# A nanobody against a bacterial glutaredoxin family protein

An arginine sits where the long, positively charged N-terminal stretch of this bacterial glutaredoxin family protein meets its folded core. The starting nanobody reaches it with all three of its binding loops, CDR1, CDR2 and CDR3. Every structure and binding outcome here is a computer prediction, and none has been measured.

Target: MTEVASPARKERRPRKTKKQPRVLMFSTPSCSFCTKAKRYFRQKGVRFRDIDVSRDQAAARDMQRRTGQMGVPVIDIGGRIIVGFDQSKIDQLLGL

Starting nanobody: EVQLVESGGGLVQPGGSLRLSCAASGFTFSFYDMAWFRQAPGKEREFVAESWFDGSTDYGASVVGRFTMSRDDSKNTVYLQMNSLRAEDTAVYYCAAYWTSIDGISEYYWGQGTLVTVSS

Backbone model:
Amino acid sequence: MTEVASPARKERRPRKTKKQPRVLMFSTPSCSFCTKAKRYFRQKGVRFRDIDVSRDQAAARDMQRRTGQMGVPVIDIGGRIIVGFDQSKIDQLLGL
Amino acid sequence: EVQLVESGGGLVQPGGSLRLSCAASGFTFSFYDMAWFRQAPGKEREFVAESWFDGSTDYGASVVGRFTMSRDDSKNTVYLQMNSLRAEDTAVYYCAAYWTSIDGISEYYWGQGTLVTVSS
């Protein structure tokens, strides 16, 4: 019998739907390149999560831990990290 | 350590309502898609609802219009409001957290489930 309160069971599987990869944008309200990147994503119909690192300290620390960066924007496309608004690399990863 | 704890299941009559909760911990909640699945005895696990990382929601055809999924990032919790319940909604309901990589592989974490029984 499996113990009660066990950690969540992990499973990896291919996703057969046409679901977009996860897109996270780490930003601040005062960041002009973040604003340009968000506008670009909206214009291209890219679904993304905007994470305001000035208001979310846990997210800021996670960004710093994973990327070594303290500055924004940092864009995570399905696990691939892009530092800054590098439009050509974004287009390549998302097939734009 | 990732944990997903469902609650709110129980016995309800046809036409009734229940609200399920799933409390999450051990990961950065706002980075993940969240979903509900269910499994009735002798059947394969069925997609019920999902909330994408951007906050948008999708529903399975058998529940659309009757179930509503929501998430509260401040409480690391997702909810499933189930209205107009039917006998065929009887199942163990599972909370899931996942994300999809650039290579199209999803890493799922599953809760233990909460039983919903709809009986007349």

That arginine is the target's Arg22. Numbering runs sequentially along each chain, without an antibody numbering scheme. Swaps are always in the binder, and residues in three-letter form belong to the target unless marked as the binder's. Each candidate is built from and compared with the running best, initially the starting nanobody.

## Tyrosine 32 to methionine, tyrosine 109 to tryptophan

Tyrosine 32 in CDR1 only grazes the target's Arg22, while tyrosine 109 in CDR3 lies against Ala8 and Lys10. What happens when both are replaced?

Result: Predicted binding is improved, and this candidate becomes the running best. Both new residues keep the same partners, although the binder's Phe31 loses touch with Ala59 and Asp62. The larger tryptophan ring may cover the N-terminal stretch better, but neither swap can be credited alone.

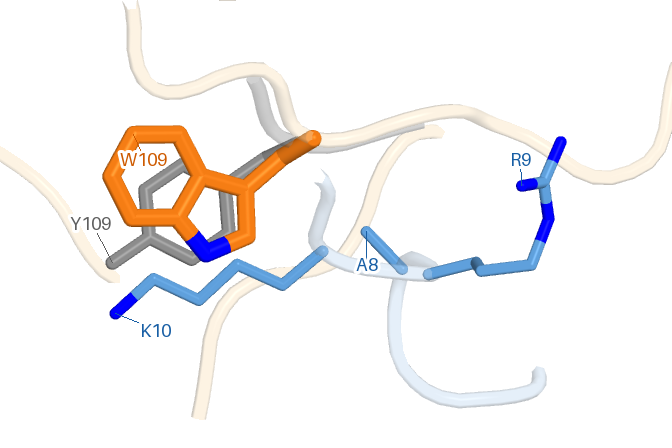
Tyrosine 109 to tryptophan beside Ala8, Arg9 and Lys10, with the old side chain gray, the new one orange and target residues blue. Throughout, dashed lines are the polar contacts of just the one model drawn; a bond that most other predictions lack is treated as absent in the text.

## Serine 106 to aspartate

Serine 106 in CDR3 forms a main-chain hydrogen bond with the target's Arg13. How does an acid fare here?

Result: Predicted binding is unchanged, and serine stays. Aspartate keeps the bond and rests against Arg15 without forming a salt bridge. The position probably works mainly through its backbone.

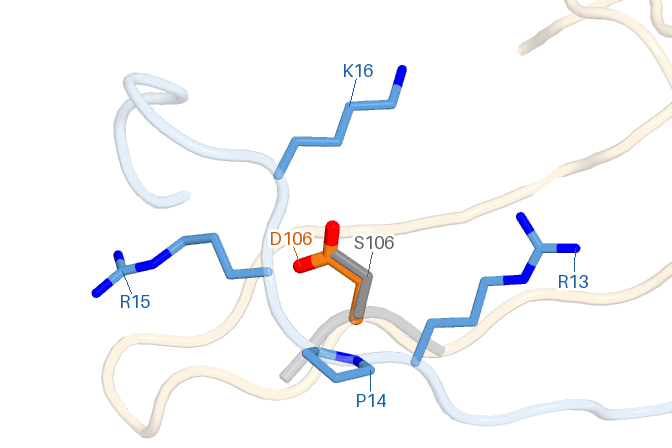
Serine 106 to aspartate, with the target's Arg13, Pro14, Arg15 and Lys16.

## Phenylalanine 53 to tyrosine

Phenylalanine 53 in CDR2 nestles among the target's Arg22, Val23, Arg47 and Phe48. What does an added hydroxyl do?

Result: The swap is computed to be unfavorable and is dropped. Tyrosine keeps Phe48 and gains packing and a backbone hydrogen bond with Arg49, but gives up the other three partners. In this setting, the hydroxyl seems to shift the ring from its seat.

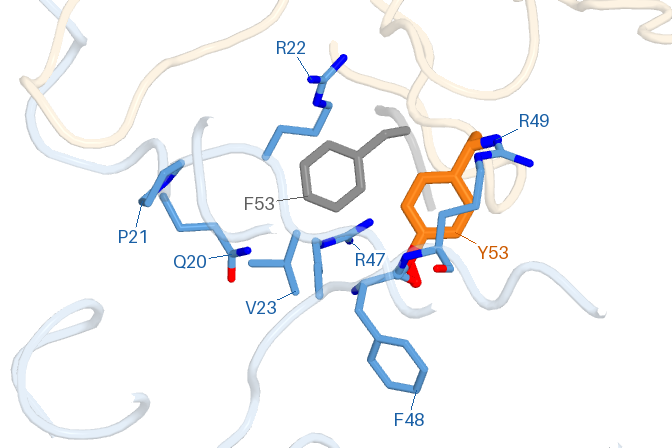
Phenylalanine 53 to tyrosine, near the target's Arg22, Val23, Arg47, Phe48 and Arg49.

## Aspartate 33 to glutamine

Aspartate 33 in CDR1 makes a salt bridge with the target's Lys19. What follows from neutralizing it?

Result: Predicted binding stays about level, so aspartate remains. Glutamine finds no lasting partner, and CDR2 loses some packing. The bridge appears dispensable, as charge pairs exposed to water often are.

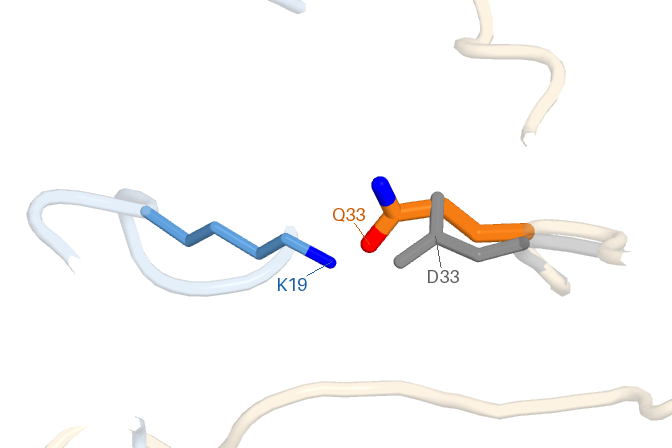
Aspartate 33 to glutamine, with the target's Lys19.

## Threonine 100 to valine, serine 101 to threonine

In CDR3, threonine 100 touches the target's Pro21 and bonds main chain to main chain with Arg22. Serine 101 just brushes Pro21 and Gly78. How do two more hydrophobic side chains compare?

Result: The pair is computed to be neutral and is not kept. Valine preserves both contacts and adds Thr17 and Gln20, while position 101 stays peripheral. The retained backbone bond may count for more than the extra packing.

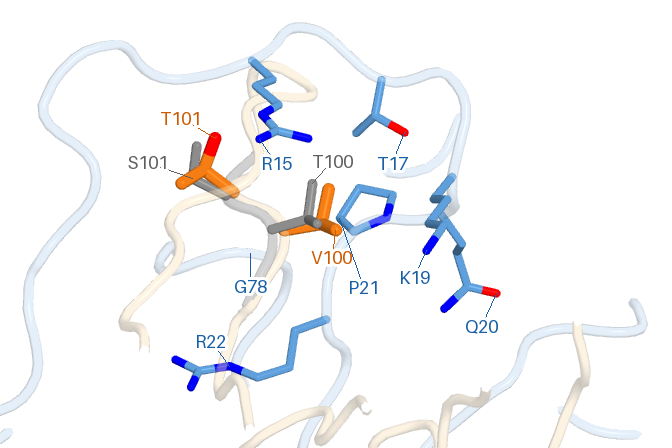
Threonine 100 to valine and serine 101 to threonine, near the target's Thr17, Gln20, Pro21, Arg22 and Gly78.

## Tryptophan 52 to arginine, tryptophan 109 to aspartate

Tryptophan 52 in CDR2 leans on the target's Lys19, Gln20 and Arg47, and tryptophan 109 covers Ala8 and Lys10. What if both rings give way to charges?

Result: The pair is predicted to destabilize the complex greatly and is discarded. Neither new residue holds a steady contact, the nanobody shifts, and its framework residues Val2 and Leu4 let go of Ala8. Arginine may be repelled by its basic surroundings, and aspartate offers little packing surface; either could be responsible.

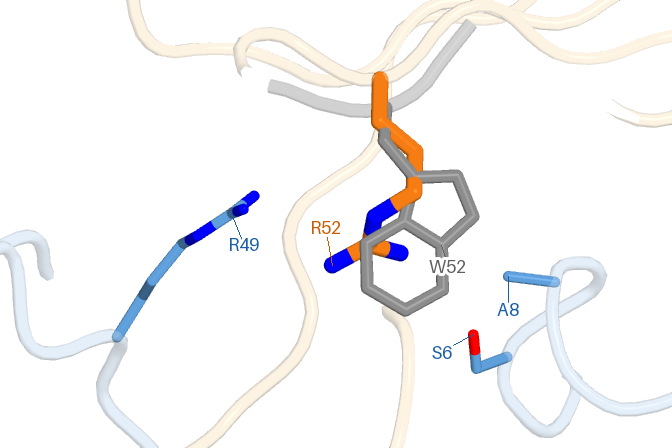
Tryptophan 52 to arginine, with the old binder laid onto the new pose and the target's Ser6, Ala8 and Arg49 drawn.

## Isoleucine 102 to tyrosine

Isoleucine 102 in CDR3 contacts the target's Gly78, Arg80 and Leu93, with a main-chain bond to Gly78. How does an aromatic ring do here?

Result: There is no appreciable change in predicted binding, and isoleucine is retained. Tyrosine makes the same contacts, suggesting room for bulk but no reward for it.

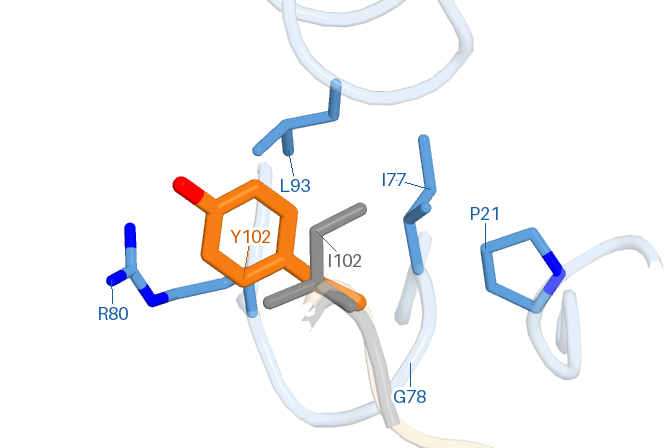
Isoleucine 102 to tyrosine, beside the target's Gly78, Arg80 and Leu93.

## Phenylalanine 31 to tyrosine

Phenylalanine 31 in CDR1 sits on the target's Leu24, Phe26 and Ile51 and makes a backbone hydrogen bond to Arg22. What does a hydroxyl do on this ring?

Result: The swap is predicted to stabilize the complex, giving a new running best. Tyrosine loses the Arg22 bond but keeps the hydrophobic patch and hydrogen-bonds to Asp62 on the adjacent helix. The binder's Ser30 and Phe53 also gain backbone bonds to Arg49. A greasy patch with an acid at its rim plausibly suits a ring with a polar tip.

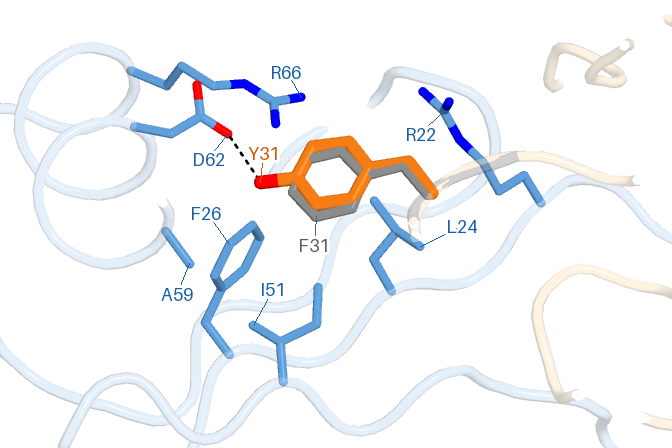
Phenylalanine 31 to tyrosine, among the target's Arg22, Leu24, Phe26, Ile51 and Asp62.

## Serine 30 to asparagine

Serine 30 in CDR1 has a backbone hydrogen bond to the target's Arg49. Does a larger polar side chain make a difference?

Result: Predicted binding is essentially the same, and the swap is set aside. Asparagine keeps the bond and also leans on Arg49, a contact that apparently adds little.

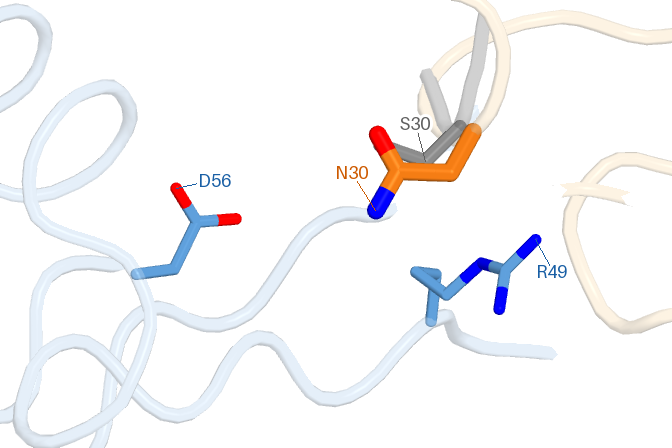
Serine 30 to asparagine, with the target's Arg49 and Asp56.

## Glutamate 50 to aspartate, tryptophan 99 to glutamate

Glutamate 50 in CDR2 pairs with the target's Lys19. Tryptophan 99 in CDR3 spreads over Arg22, Gly78 and Gly79. What comes of shortening one acid and introducing another?

Result: Predicted binding is sharply reduced, and neither swap is kept. Aspartate has no stable partner. The new glutamate forms a salt bridge with Arg22 but leaves both glycines, and the binder's Ile102 stops packing on Gly78. Glycines expose flat backbone that a ring covers well, so losing tryptophan is a likely cause, though it is not tested alone.

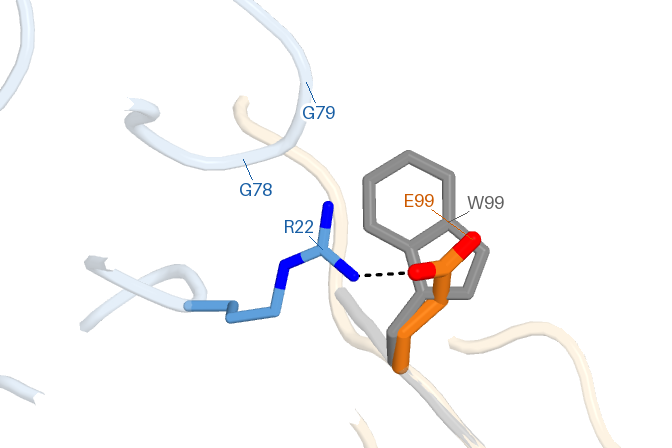
Tryptophan 99 to glutamate, with the target's Arg22, Gly78 and Gly79.

## Tryptophan 52 to threonine, isoleucine 105 to phenylalanine

Tryptophan 52 still rests on the target's Lys19, Gln20 and Arg47, and isoleucine 105 in CDR3 touches Arg12. What happens when one shrinks and the other grows?

Result: This candidate is computed to be favorable and takes over as the running best. Threonine only skims Arg47 and Arg49, while phenylalanine spans Arg12 and Pro14. Two salt bridges disappear, from the binder's Asp33 to Lys19 and its Glu107 to Lys10. Aromatic rings pack well on proline and arginine, which may explain the gain, though relief of crowding at 52 could also contribute.

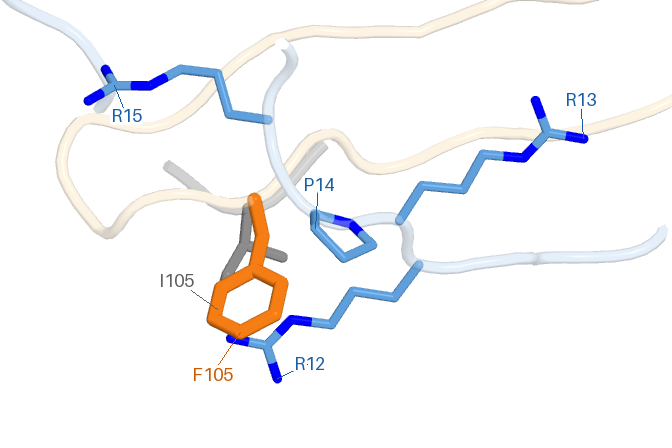
Isoleucine 105 to phenylalanine, along the target's Arg12, Arg13, Pro14 and Arg15.

## Threonine 52 to glutamine, glutamate 107 to aspartate

Threonine 52 hardly reaches the target's Arg47 and Arg49. Glutamate 107 in CDR3 lies along Arg12 and forms a salt bridge with it. What is the effect of lengthening the first and shortening the second?

Result: The computed effect is neutral, so the running best stands. Glutamine hydrogen-bonds to Arg47, and aspartate keeps the bridge while moving its packing to Lys10. Either acid seems able to serve at 107.

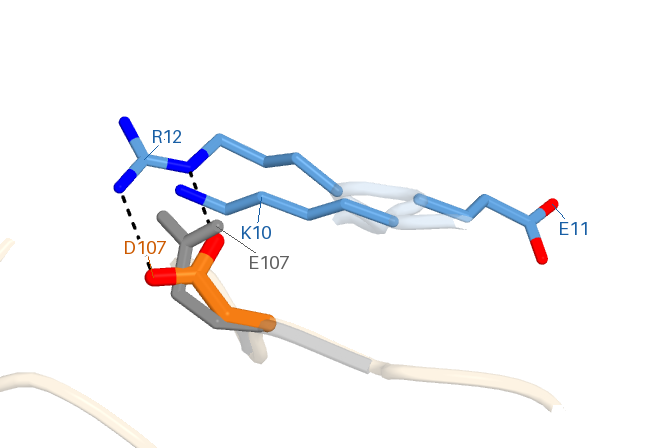
Glutamate 107 to aspartate, with the target's Lys10, Glu11 and Arg12.

## Phenylalanine 53 to tyrosine, aspartate 54 to asparagine

Phenylalanine 53 contacts the target's Arg22, Val23, Arg47 and Phe48, with a backbone bond to Arg49. Next to it, aspartate 54 touches Phe48 and pairs with Arg47. How does tyrosine fare beside an uncharged neighbor?

Result: Predicted binding is unchanged, and the pair is not adopted. Asparagine loses the salt bridge. Tyrosine this time stays on Arg22, reaches Leu24 and hydrogen-bonds to the backbone of Val23 and Arg47. Those bonds may offset the cost seen earlier, so its fit seems to depend on its surroundings.

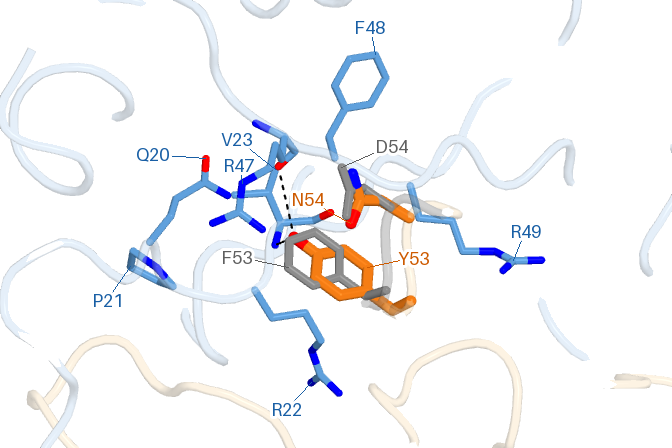
Phenylalanine 53 to tyrosine and aspartate 54 to asparagine, near the target's Arg22, Val23, Arg47, Phe48 and Arg49.

## Aspartate 54 to leucine, isoleucine 102 to threonine

Aspartate 54 meets the target's Arg47 and Phe48, while isoleucine 102 now lies against Pro21, Gly78 and Leu93. What if the first turns hydrophobic and the second polar?

Result: The candidate is computed to be neither better nor worse and is left behind. Leucine trades the salt bridge for packing that extends to Arg49. Threonine keeps its predecessor's contacts, including the main-chain bond, and adds Ile77. The binder's Tyr31 loses Asp62, so gains and losses may cancel.

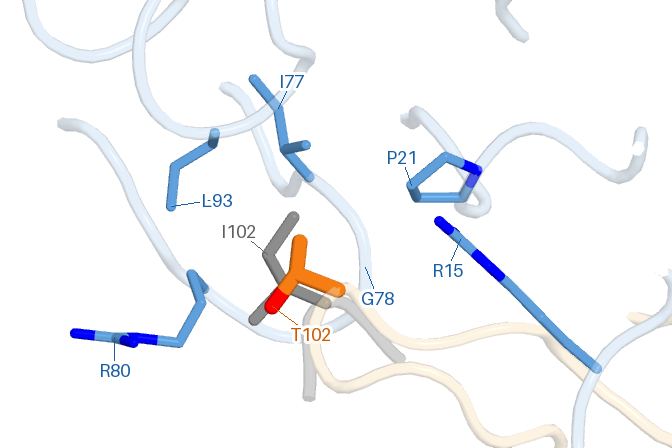
Isoleucine 102 to threonine, with the target's Pro21, Ile77, Gly78 and Leu93.

## Phenylalanine 53 to arginine, tyrosine 108 to tryptophan

Phenylalanine 53 sits between the target's Arg22 and Arg47. Tyrosine 108 in CDR3 lies against Glu11 and Arg13, with a main-chain bond to Glu11. How do a positive charge and a bigger ring fare together?

Result: They are computed to be strongly unfavorable and are dropped. The nanobody has no reliable modelled placement, so new contacts cannot be read. Repulsion between arginines is plausible, but the tryptophan may share the blame.

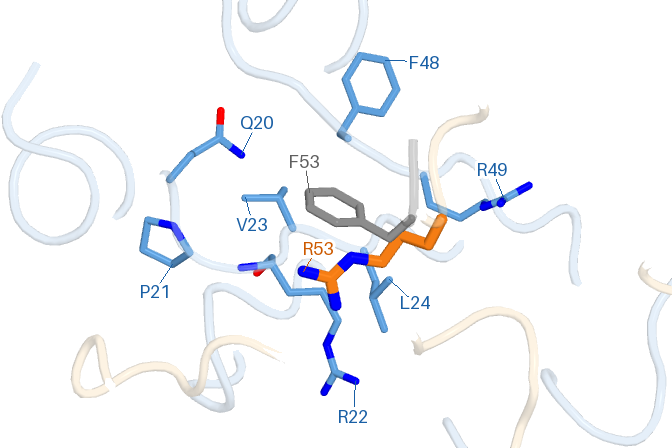
Phenylalanine 53 to arginine, with the variant laid onto the earlier design's pose near the target's Arg22, Val23, Phe48 and Arg49.

## Tyrosine 31 to arginine, phenylalanine 53 to glutamine

Tyrosine 31 covers the target's Leu24, Phe26 and Ile51 and bonds to Asp62, while phenylalanine 53 fills the spot by Val23 and Phe48. What do flexible polar side chains do in their place?

Result: Predicted binding falls steeply, and the running best is kept. No trustworthy arrangement of the complex emerges. Removing both rings probably leaves the hydrophobic surfaces of the target's core poorly covered.

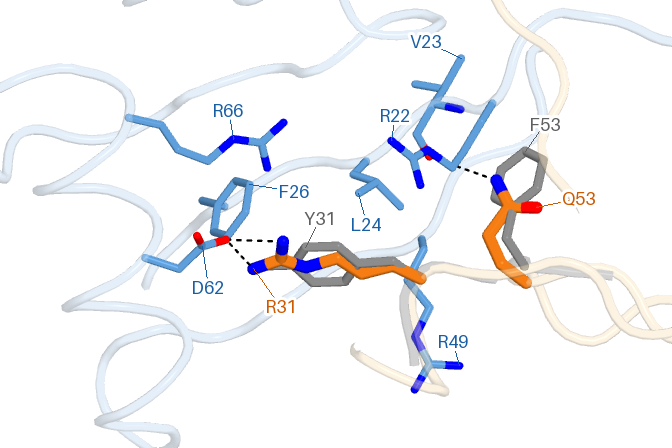
Tyrosine 31 to arginine and phenylalanine 53 to glutamine, near the target's Arg22, Leu24, Phe26, Arg49 and Asp62.

## Tyrosine 31 to alanine

Tyrosine 31 touches the target's Leu24, Phe26, Ile51 and Asp62. What happens when it alone is cut back to a methyl group?

Result: The swap is predicted to destabilize the complex and is not carried forward. Alanine makes a backbone bond to Arg22 but reaches only Leu24 of those four, and the binder's Phe53 loses its bond to Arg49. The ring's coverage of this patch appears to matter.

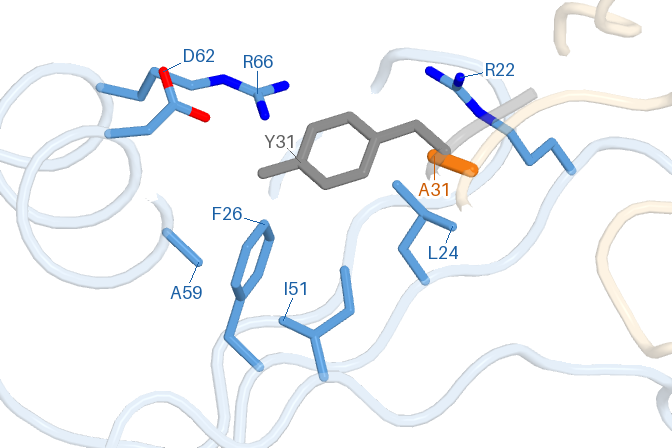
Tyrosine 31 to alanine, with the target's Arg22, Leu24, Phe26, Ile51 and Asp62.

## Threonine 52 to glutamine, phenylalanine 53 to tryptophan

Threonine 52 makes only glancing contact, whereas phenylalanine 53 meets the target's Arg22, Val23, Arg47 and Phe48. What if both grow?

Result: A large drop in binding is predicted, and both swaps are discarded. Glutamine again bonds to Arg47. Tryptophan lies on Arg47, Phe48 and Arg49 but loses Arg22, Val23 and the backbone bond to Arg49. Since glutamine was tolerated in an earlier pair, the oversized ring is the likelier cause.

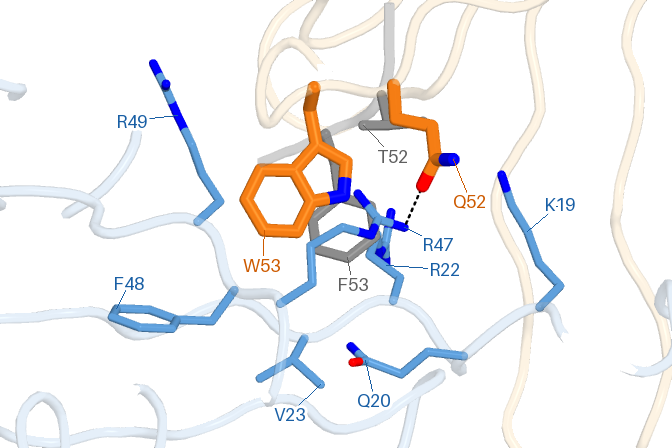
Threonine 52 to glutamine and phenylalanine 53 to tryptophan, near the target's Arg22, Val23, Arg47, Phe48 and Arg49.

## Tyrosine 31 to phenylalanine, phenylalanine 53 to tryptophan

Tyrosine 31 links the target's hydrophobic patch to Asp62, and phenylalanine 53 reaches in to Arg22 and Val23. What follows from removing the hydroxyl of one and enlarging the other?

Result: The combination is computed to be highly unfavorable, leaving the running best in place. Phenylalanine 31 keeps the patch but loses Asp62, undoing an earlier gain. Tryptophan again misses Arg22 and Val23, strengthening the suspicion that it fits poorly.

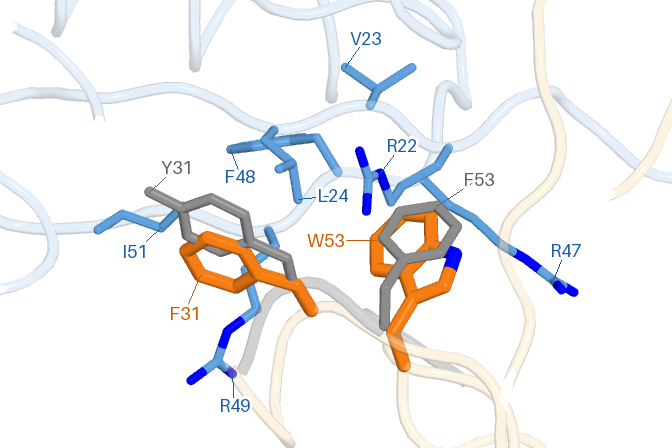
Tyrosine 31 to phenylalanine and phenylalanine 53 to tryptophan, near the target's Arg22, Val23, Leu24, Phe48 and Ile51.

## The overall best design

Final nanobody: EVQLVESGGGLVQPGGSLRLSCAASGFTFSYMDMAWFRQAPGKEREFVAESTFDGSTDYGASVVGRFTMSRDDSKNTVYLQMNSLRAEDTAVYYCAAYWTSIDGFSEYWWGQGTLVTVSS

This design carries phenylalanine 31 to tyrosine, tyrosine 32 to methionine, tryptophan 52 to threonine, isoleucine 105 to phenylalanine and tyrosine 109 to tryptophan. Its predicted binding is greatly improved over the start, and its interface is modelled with confidence.

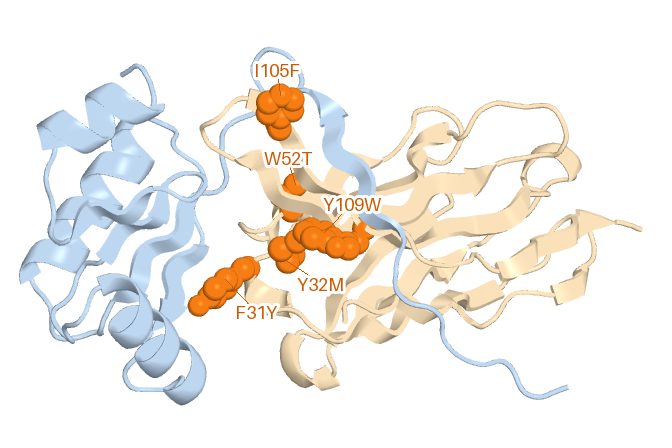
The whole final complex, with the target pale blue, the binder pale orange and the side chains that differ from the start as orange spheres.

## What this target wants from a binder

On the folded core, the predictions favor aromatic side chains matched to their sites. Binder position 31 does best with tyrosine, covering Leu24, Phe26 and Ile51 while reaching Asp62. Position 53 suits phenylalanine, with tyrosine tolerable only in some settings. Position 99 appears to need its tryptophan over Arg22, Gly78 and Gly79.

Along the N-terminal stretch, binder positions 104, 106, 108 and 110 pair their backbone with the target's Arg15, Arg13, Glu11 and Arg9. The favored designs preserve this ladder and flank it with phenylalanine at 105 and tryptophan at 109, though each arrived with a second swap. Positions 30, 100, 102 and 106 tolerate the changes tried, which all keep their backbone bonds.

The predictions argue against alanine at 31 and, from paired swaps only, against tryptophan at 53, arginine at 31, 52 or 53, and acids in place of the rings at 99 and 109. Although the site is rich in positive charge, no added acid improves predicted binding, and well-fitted packing appears to count for more than extra salt bridges.